# Substitutions in a minibinder against a bacterial thioredoxin-like fold protein

The target was a thioredoxin-like fold domain-containing protein from bacteria.

Target sequence: MKIEVLGDGCSRCEKFYENVLKAVKESGKEAHIVRDMDPQKFTHCGVLSLPGLVIDGVLKVSGKVSKVQEVKDWIK

Starting minibinder sequence: MSLREAAREVIRSPSKEAWRAFVDRARLEGKLSPDSPKYREIVRAGDREVRKGPEASKMALFKIIQRALAA

In silico complex, binder last:
């Protein structure tokens, strides 16, 4: 499972990243988590508002700081 | 051409033409209005950035696009 966390390092994007890390840890899933700060990747993935989350190439959210449980529901 | 595709082109290859295409599409889809108090500032900011050519900041352009779509 590959998880791409799209953001720019602002406080909202850092909070989102922390929520993703916690969700993966709590789920027990083995995942490769990468952070992406390249706007060309954002638009390529269809993300026009940060933060964004892409799991195995599928866009899950754009422009919202998803809560830990919401992320856990996506990674099952 | 969709709004998302127009935004992608601005970031992929910043140019005056790509920026105008994005602004035109955003207006057509009702996302950016000339009557909006932010319209002039957003359009000028994008125009100013793409005029830098290869030195245009893609993150700055992305944030300008984000502002445009939130207006």
């Amino acid at each position: 499972m590959k998880i791409e966390v799209l953001g720019d390092g602002c406080s909202r994007c850092e909070k989102f990243y922390e929520n993703v890390l916690k969700a993966v840890k709590e789920s027990g899933k083995e995942a490769h988590i990468v952070r992406d700060m390249d706007p060309q990747k954002f638009t390529h993935c269809g993300v026009l508002s940060l933060p964004g989350l892409v799991i195995d190439g599928v866009l899950k959210v754009s422009g919202k700081v998803s809560k830990v449980q919401e992320v856990k529901d996506w990674i099952k | 051409m969709s709004l998302r595709e127009a935004a992608r082109e601005v970031i992929r290859s910043p140019s005056k033409e790509a920026w105008r295409a994005f602004v035109d599409r955003a207006r057509l889809e009702g996302k950016l209005s000339p009557d909006s108090p932010k319209y002039r500032e957003i359009v000028r900011a994008g125009d100013r950035e793409v005029r830098k050519g290869p030195e245009a900041s893609k993150m700055a352009l992305f944030k300008i696009i984000q502002r445009a779509l939130a207006a």

All structures and outcomes described here were computational predictions, and none was tested by experiment.

## p.Arg4Lys/p.Asp47Glu

Binder Arg4, in helix 1, lay against target Gly46, while binder Asp47, in helix 3, had no stable contact with the target. With these charge-preserving substitutions the modelled interface improved, and the mutant became the current lead.

Lys4 touched target Leu48 as well as Gly46, and Glu47 stayed out of the interface. Binder Ala7 also reached target Leu48, and binder Arg8 gained a hydrogen bond to the backbone of target Thr43. Helix 1 may have seated more closely, although neither substitution was tested alone.

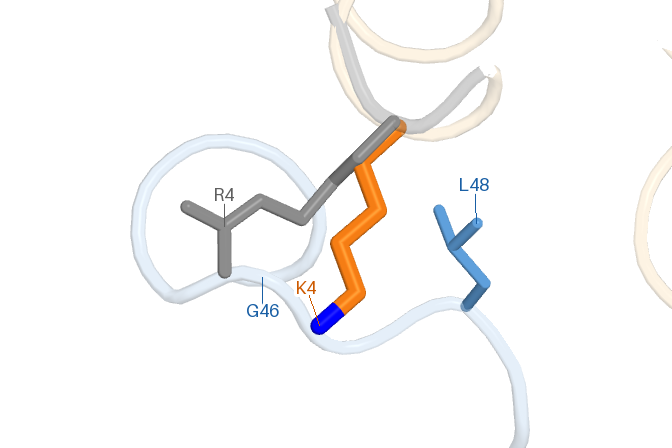
Binder p.Arg4Lys beside target Gly46 and Leu48, with the old side chain in gray, the new one in orange and target residues in blue. Each close-up shows one of several predicted models, with close polar atoms joined by dashes; the text counts only contacts that most of the models share.

## p.Ala7Ser/p.Arg8Gln/p.Leu69Met

Binder Ala7 in helix 1 and Leu69 in helix 4 both touched target Leu48. Binder Arg8 rested against target Thr43 and His44 and hydrogen-bonded to the Thr43 backbone. The modelled interface deteriorated sharply, and the current lead was kept.

The mutant could not be placed reliably on the target, so its contacts were unknown. Altering the nonpolar surroundings of target Leu48 while shortening binder residue 8 may have been too much at once.

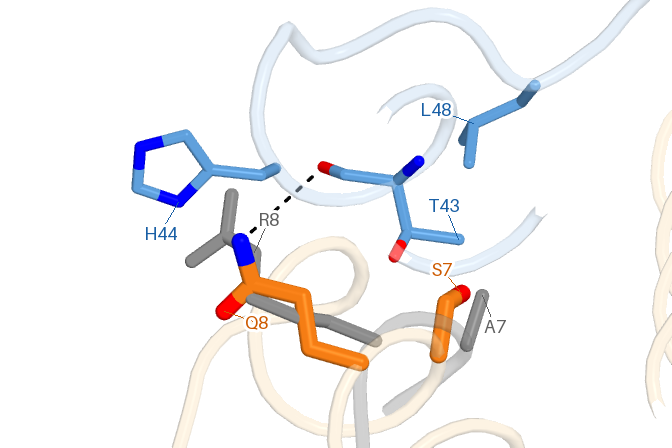
Binder p.Arg8Gln/p.Ala7Ser with target Thr43, His44 and Leu48.

## p.Lys4Arg/p.Lys58Arg/p.Gln66Leu

Binder Lys4 contacted target Gly46 and Leu48. In helix 4, Lys58 touched target Pro39 and hydrogen-bonded to Gln40, while Gln66 lay against target Ser49 and hydrogen-bonded to the Leu50 backbone. A large deterioration of the modelled interface followed, and the mutant was dropped.

No dependable binding arrangement emerged. Arginine had already been accommodated at position 4 in the starting design, so suspicion fell on helix 4, where a leucine side chain could not supply the hydrogen bond of Gln66.

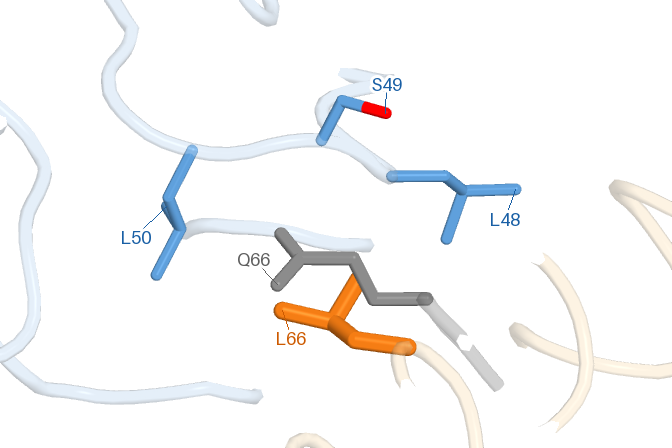
Binder p.Gln66Leu beside target Leu48, Ser49 and Leu50.

## p.Ala7Tyr/p.Arg8Asn/p.Gln66Met

Binder Ala7 touched target Leu48, and binder Arg8 and Gln66 hydrogen-bonded to the target backbone at Thr43 and Leu50, respectively. The modelled interface deteriorated greatly, leaving the current lead in place.

Tyr7 spanned target Thr43 and Leu48, and Asn8 hydrogen-bonded to target Thr43 but no longer reached His44. Met66 lay along target Leu48 and Ser49 without the backbone bond. Elsewhere, binder Ile11 lost contact with target Thr43, and binder Lys58 lost its hydrogen bond to target Gln40. The new nonpolar contacts apparently did not make up for these losses.

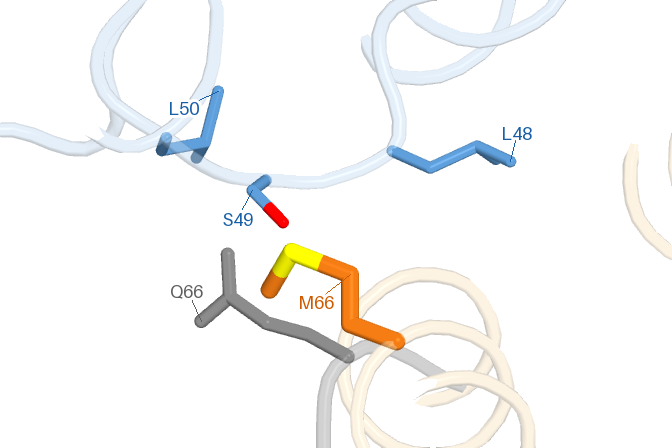
Binder p.Gln66Met with target Leu48, Ser49 and Leu50.

## p.Lys4Arg/p.Arg8Glu/p.Lys58Pro

Binder Lys4 sat against target Gly46 and Leu48, Arg8 against target Thr43 and His44, and Lys58 against target Pro39 and Gln40. Here the modelled interface improved. This mutant became the current lead, carrying the earlier p.Asp47Glu with it.

The restored Arg4 hydrogen-bonded to the backbone of target Thr43 and His44, and Glu8 hydrogen-bonded to His44. Pro58 kept only the contact with target Pro39. Binder Ala7 lost target Leu48, and binder Ile11 lost target Thr43. Glutamate one helical turn from Arg4 may have eased charge repulsion and helped position the arginine, while proline may have stiffened the early part of helix 4. Their separate contributions were unresolved.

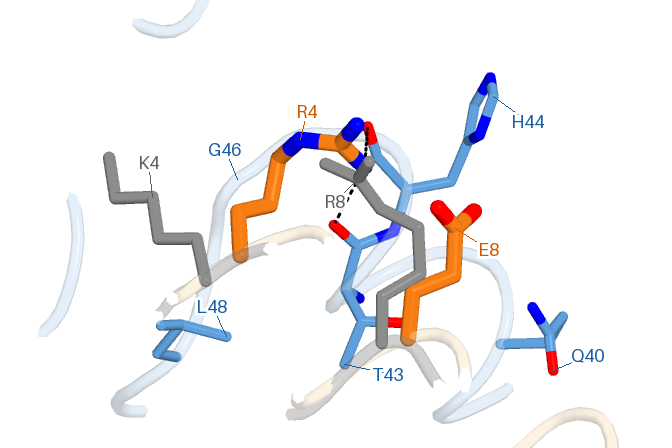
Binder p.Arg8Glu/p.Lys4Arg with target Gln40, Thr43, His44, Gly46 and Leu48.

## p.Arg4Trp/p.Gln66His

Both original residues hydrogen-bonded to the target backbone, binder Arg4 at Thr43 and His44 and binder Gln66 at Leu50. With aromatic rings in their place, the modelled interface deteriorated severely, and neither substitution was retained.

The mutant's position on the target was uncertain. Tryptophan and histidine can donate hydrogen bonds, but their rigid rings may not have reached the same backbone groups.

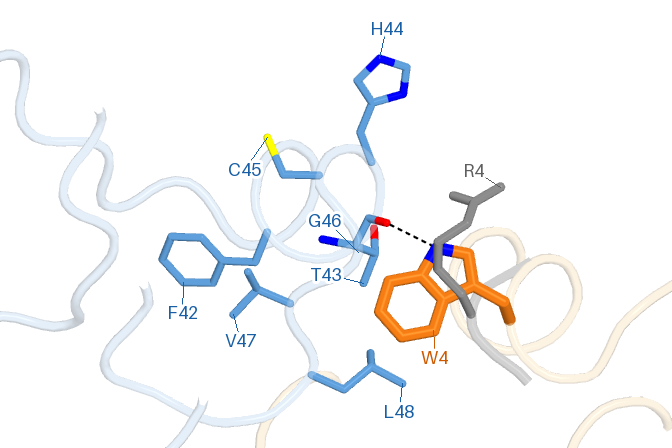
Binder p.Arg4Trp beside the target stretch from Phe42 to Leu48.

## p.Arg4Tyr/p.Arg12Tyr

In helix 1, binder Arg4 bonded to the backbone of target Thr43 and His44, whereas Arg12 only grazed target Gln40. The current lead stood, as the modelled interface deteriorated by a wide margin.

Tyr4 touched target Gly46 and Leu48 but made neither backbone bond. Tyr12 settled against target Gln40 and hydrogen-bonded to its backbone. That gain seemed insufficient to offset the loss at position 4, though the removal of positive charge could also have mattered.

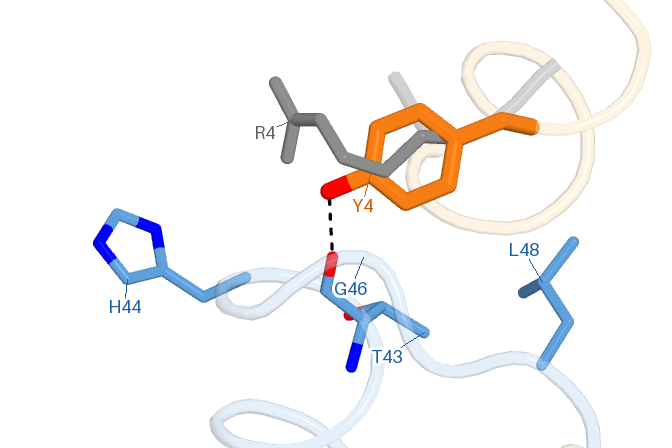
Binder p.Arg4Tyr with target Thr43, His44, Gly46 and Leu48.

## p.Arg4Ala/p.Pro58Arg/p.Lys63Asn

Binder Arg4 engaged the target backbone at Thr43 and His44, Pro58 touched target Pro39, and Lys63 in helix 4 formed a salt bridge with target Asp8. The modelled interface deteriorated steeply, and the mutant was set aside.

Arg58 still contacted target Pro39, but Ala4 only brushed the target and Asn63 scarcely reached target Asp8. Losing the backbone bonds and the salt bridge together was the likeliest cause.

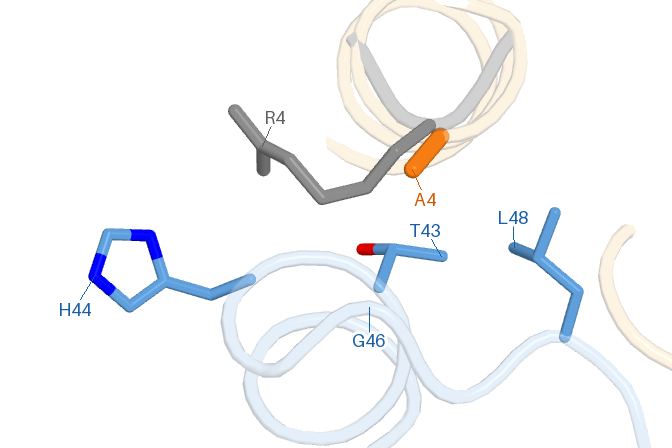
Binder p.Arg4Ala beside target Thr43, His44, Gly46 and Leu48.

## p.Ile11Val/p.Phe62Ala/p.Lys63Gln

Binder Ile11 in helix 1 touched target Pro39 and Gln40. In helix 4, Phe62 nestled among target Pro39, Phe42, Thr43, Val47, Leu48 and Leu50, and Lys63 paired with target Asp8. The modelled interface deteriorated greatly, so nothing was carried forward.

No trustworthy complex was predicted. Alanine probably left the largely hydrophobic pocket unfilled, with the smaller valine and the loss of lysine's charge possibly adding to the damage.

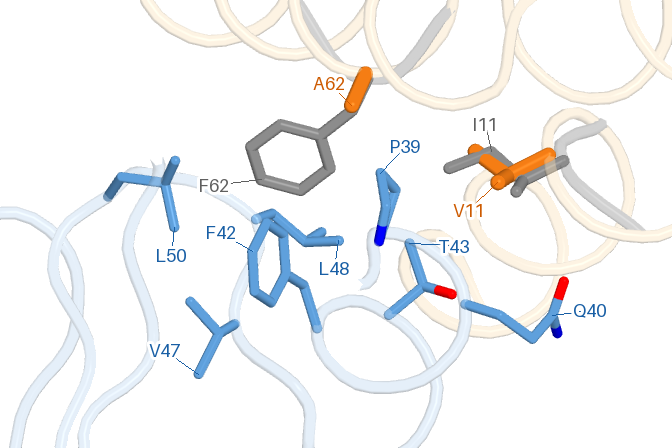
Binder p.Phe62Ala/p.Ile11Val, overlaid on the earlier design's pose, with target Pro39, Gln40, Phe42, Thr43, Val47, Leu48 and Leu50.

## p.Phe62Leu/p.Gln66Trp

Binder Phe62 occupied the pocket beside target Phe42, and Gln66, a turn away, contacted target Ser49 and the Leu50 backbone. This pair caused a large deterioration of the modelled interface and was discarded.

The prediction was too uncertain to assign contacts. Leucine remained hydrophobic but lacked the broad, flat ring, and tryptophan may have been too bulky beside the target loop. Either could have been responsible.

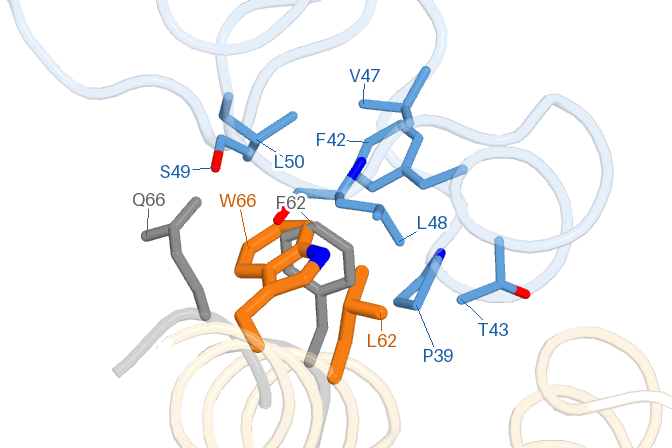
Binder p.Phe62Leu/p.Gln66Trp with target Pro39, Phe42, Thr43 and Val47 through Leu50.

## p.Arg4Leu/p.Glu8Arg/p.Arg48Glu

Binder Arg4 and Glu8 both engaged target Thr43 and His44, while binder Arg48 in helix 3 made no lasting contact. The modelled interface deteriorated, though not drastically, and the current lead was retained.

Leu4 lay against target Thr43, Gly46 and Leu48, and binder Glu48 remained outside the interface. Arg8 took over the hydrogen bonds to the backbone of target Thr43 and His44, which may have softened the loss of Arg4. The contacts alone did not explain the remaining shortfall.

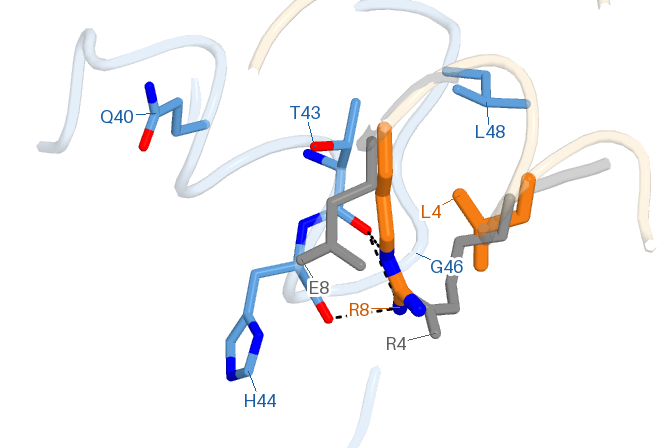
Binder p.Arg4Leu/p.Glu8Arg with target Gln40, Thr43, His44, Gly46 and Leu48.

## p.Arg4Met/p.Gln66Lys

Besides bonding to the target backbone, binder Arg4 touched target Gly46 and binder Gln66 touched target Ser49. The modelled interface deteriorated sharply, and the mutant went no further.

It found no well-defined position on the target. Both replacements were long and flexible, so reach alone seemed inadequate. Methionine lacked arginine's hydrogen-bond donors, and lysine put a charge where a neutral amide had been.

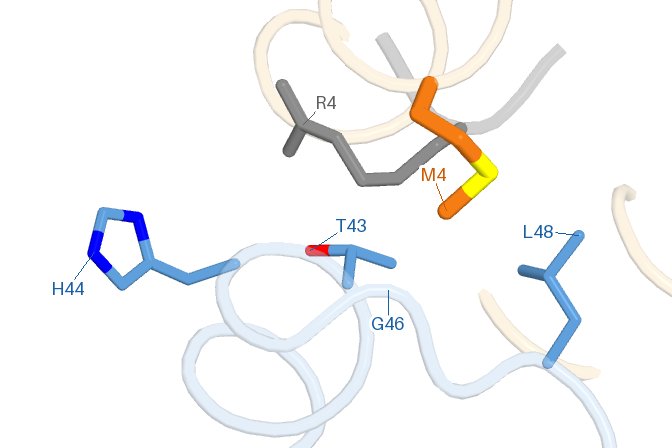
Binder p.Arg4Met beside target Thr43, His44, Gly46 and Leu48.

## p.Leu3Asn/p.Arg12Ala

In helix 1, binder Leu3 leaned on target Leu48, and Arg12 made glancing contact with target Gln40. Relative to the current lead, which was kept, the modelled interface deteriorated.

Asn3 hardly reached target Leu48, while Ala12 remained marginal at target Gln40. The clearer change was the weakened hydrophobic contact at position 3, making it the more plausible cause, although it was not isolated.

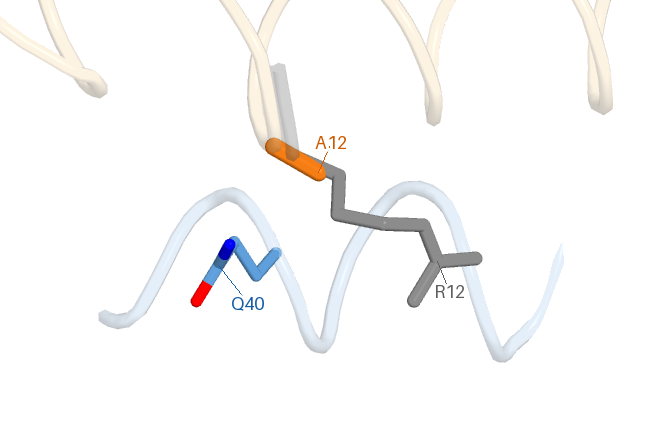
Binder p.Arg12Ala beside target Gln40.

## p.Arg12Met/p.Phe62Trp/p.Leu69Asn

Binder Arg12 skimmed target Gln40, Phe62 filled the target's hydrophobic pocket, and Leu69 rested on target Leu48. The outcome was a severe deterioration of the modelled interface, with no change of lead.

New contacts could not be read with confidence. Tryptophan may have been too large for the pocket, and polar asparagine was probably a poor partner for target Leu48.

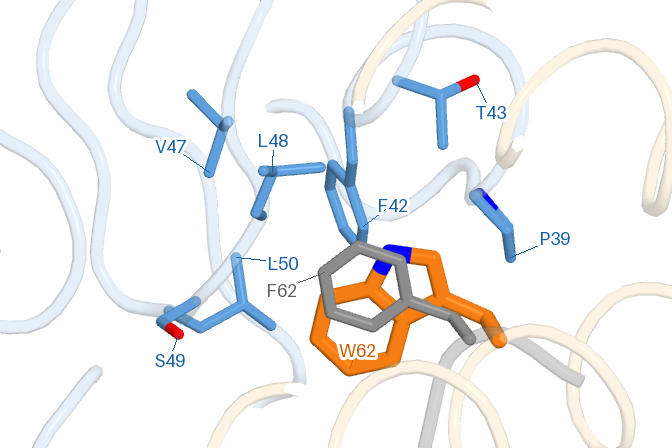
Binder p.Phe62Trp with target Pro39, Phe42, Thr43 and Val47 through Leu50.

## p.Arg4Ala/p.Gln66Leu

Binder Arg4 hydrogen-bonded to the backbone of target Thr43 and His44, and Gln66 to that of target Leu50. When both became nonpolar, the modelled interface deteriorated greatly, and the substitutions were dropped.

No reliable placement was obtained. Neither new side chain could form hydrogen bonds, which plausibly removed polar anchors from both contacting helices.

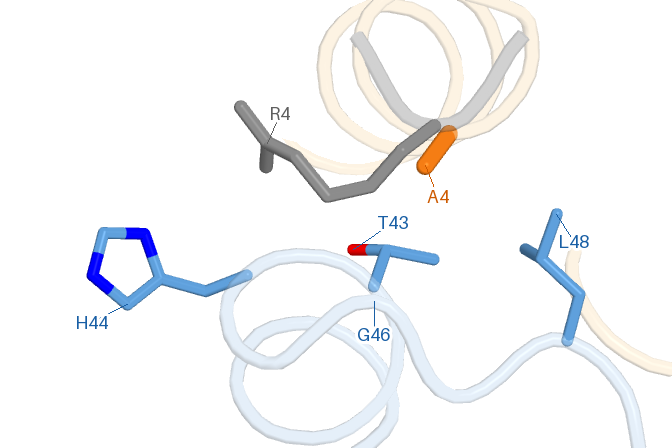
Binder p.Arg4Ala with target Thr43, His44, Gly46 and Leu48.

## p.Arg4Gln/p.Phe62Met/p.Lys63Glu

Binder Arg4 held the backbone of target Thr43 and His44, Phe62 sat in the pocket, and Lys63 formed the salt bridge to target Asp8. The modelled interface deteriorated steeply, and the current lead remained.

The predicted complex was ill defined. Glu63 would be expected to repel target Asp8, and flexible methionine may have filled the pocket less well than a ring. The effect of Gln4 could not be separated from these.

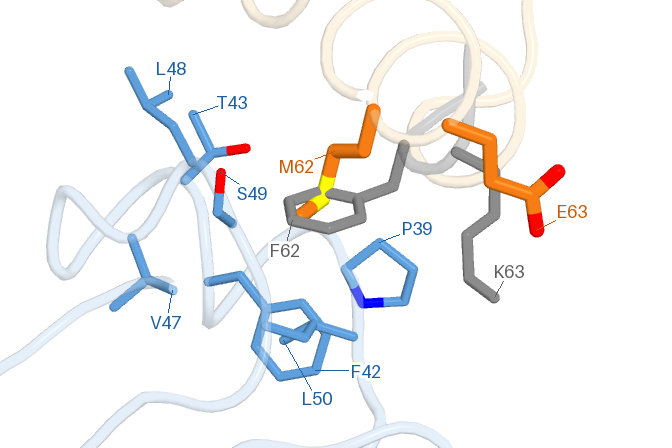
Binder p.Phe62Met/p.Lys63Glu with target Pro39, Phe42, Thr43 and Val47 through Leu50.

## p.Glu8Arg/p.Ile11Lys/p.Phe62Leu

Binder Glu8 hydrogen-bonded to target His44, Ile11 lay against target Pro39 and Gln40, and Phe62 occupied the adjoining pocket. These substitutions made the modelled interface deteriorate severely and were not kept.

The binder's orientation was unresolved. A second poor result with Leu62 suggested a need for the aromatic ring, but placing a charged lysine beside target Pro39 or reversing the charge at position 8 could also have contributed.

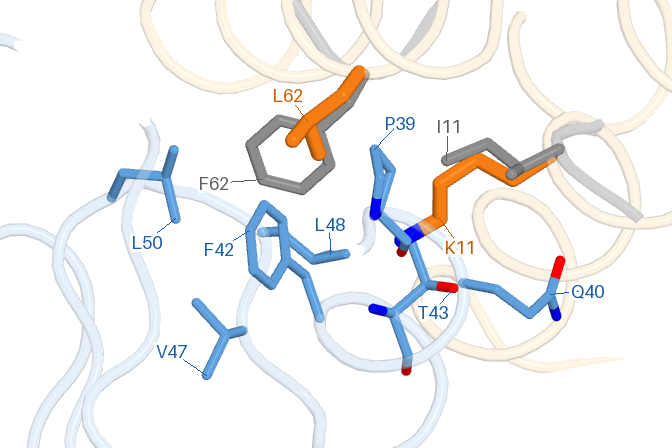
Binder p.Phe62Leu/p.Ile11Lys, overlaid on the earlier design's pose, with target Pro39, Gln40, Phe42, Thr43, Val47, Leu48 and Leu50.

## p.Arg4Gln/p.Phe62Tyr

Binder Arg4 touched target Gly46 and bonded to the backbone of Thr43 and His44, while Phe62 filled the pocket between the target's helix and loop. The modelled interface was essentially unchanged, so the current lead was kept.

Gln4 reproduced the contacts of arginine, suggesting that hydrogen bonding mattered more there than charge. Tyr62 preserved the pocket contacts and added hydrogen bonds to the backbone of target Val47 and Ser49. These brought no net gain, perhaps because burying a hydroxyl carried a cost or because the two substitutions offset each other.

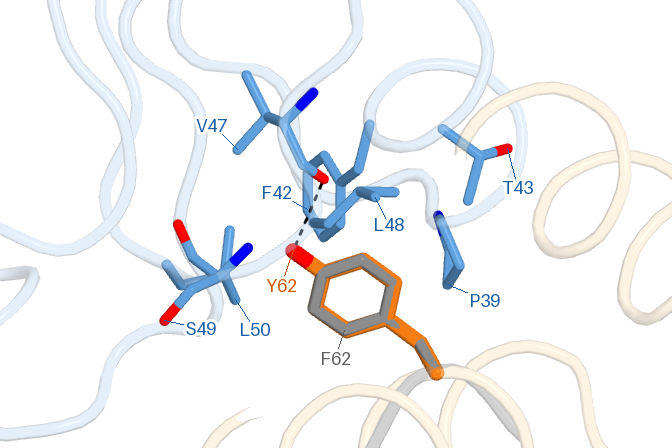
Binder p.Phe62Tyr with target Pro39, Phe42, Thr43 and Val47 through Leu50.

## The final design: p.Arg8Glu/p.Asp47Glu/p.Lys58Pro

The best design was the fifth mutant, in which position 4 had returned to its original arginine. Its modelled interface was greatly improved over that of the starting design and was predicted with confidence.

Final sequence: MSLREAAEEVIRSPSKEAWRAFVDRARLEGKLSPDSPKYREIVRAGEREVRKGPEASPMALFKIIQRALAA

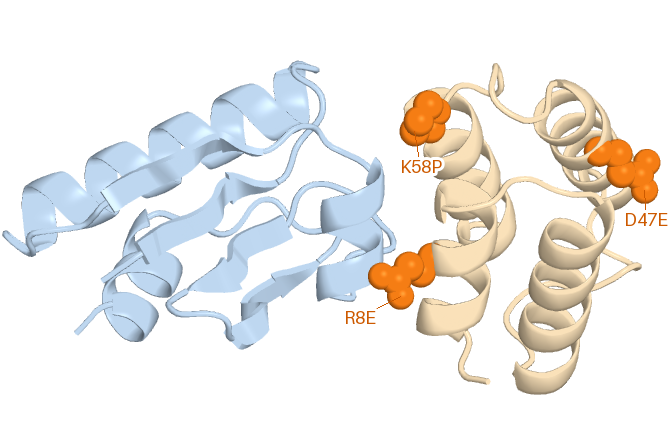
The whole final complex, with the target in pale blue, the binder in pale orange and side chains that differ from the start as orange spheres.

## What the predictions favored against this target

At the center, the predictions favored a single aromatic ring at binder position 62, either phenylalanine or tyrosine, in the pocket lined by target Pro39, Phe42, Thr43, Val47, Leu48 and Leu50. Every mutant with alanine, leucine, methionine or tryptophan there fared much worse. Nonpolar binder residues surrounded this core, with Ile11, Pro58 and the never-substituted Met59 at target Pro39, and Leu3 and Leu69 at target Leu48. Mutants with polar replacements at 3, 11 or 69 were disfavored.

Around the core, the predictions favored hydrogen bonds to the target backbone. Binder Gln66 bonded to target Leu50, and every mutant that replaced it deteriorated greatly. Alongside binder Glu8, which bonded to target His44, position 4 was best served by a flexible donor reaching the backbone of target Thr43 and His44: arginine, or glutamine when paired with Tyr62. Aromatic or nonpolar residues at position 4 were disfavored, as were mutants that removed or reversed the charge of binder Lys63 opposite target Asp8.

Because every mutant combined substitutions, these preferences were inferences from recurring patterns. Overall, the predictions favored keeping the ring, the backbone hydrogen bonds and the salt bridge together over trading any of them for more nonpolar contact.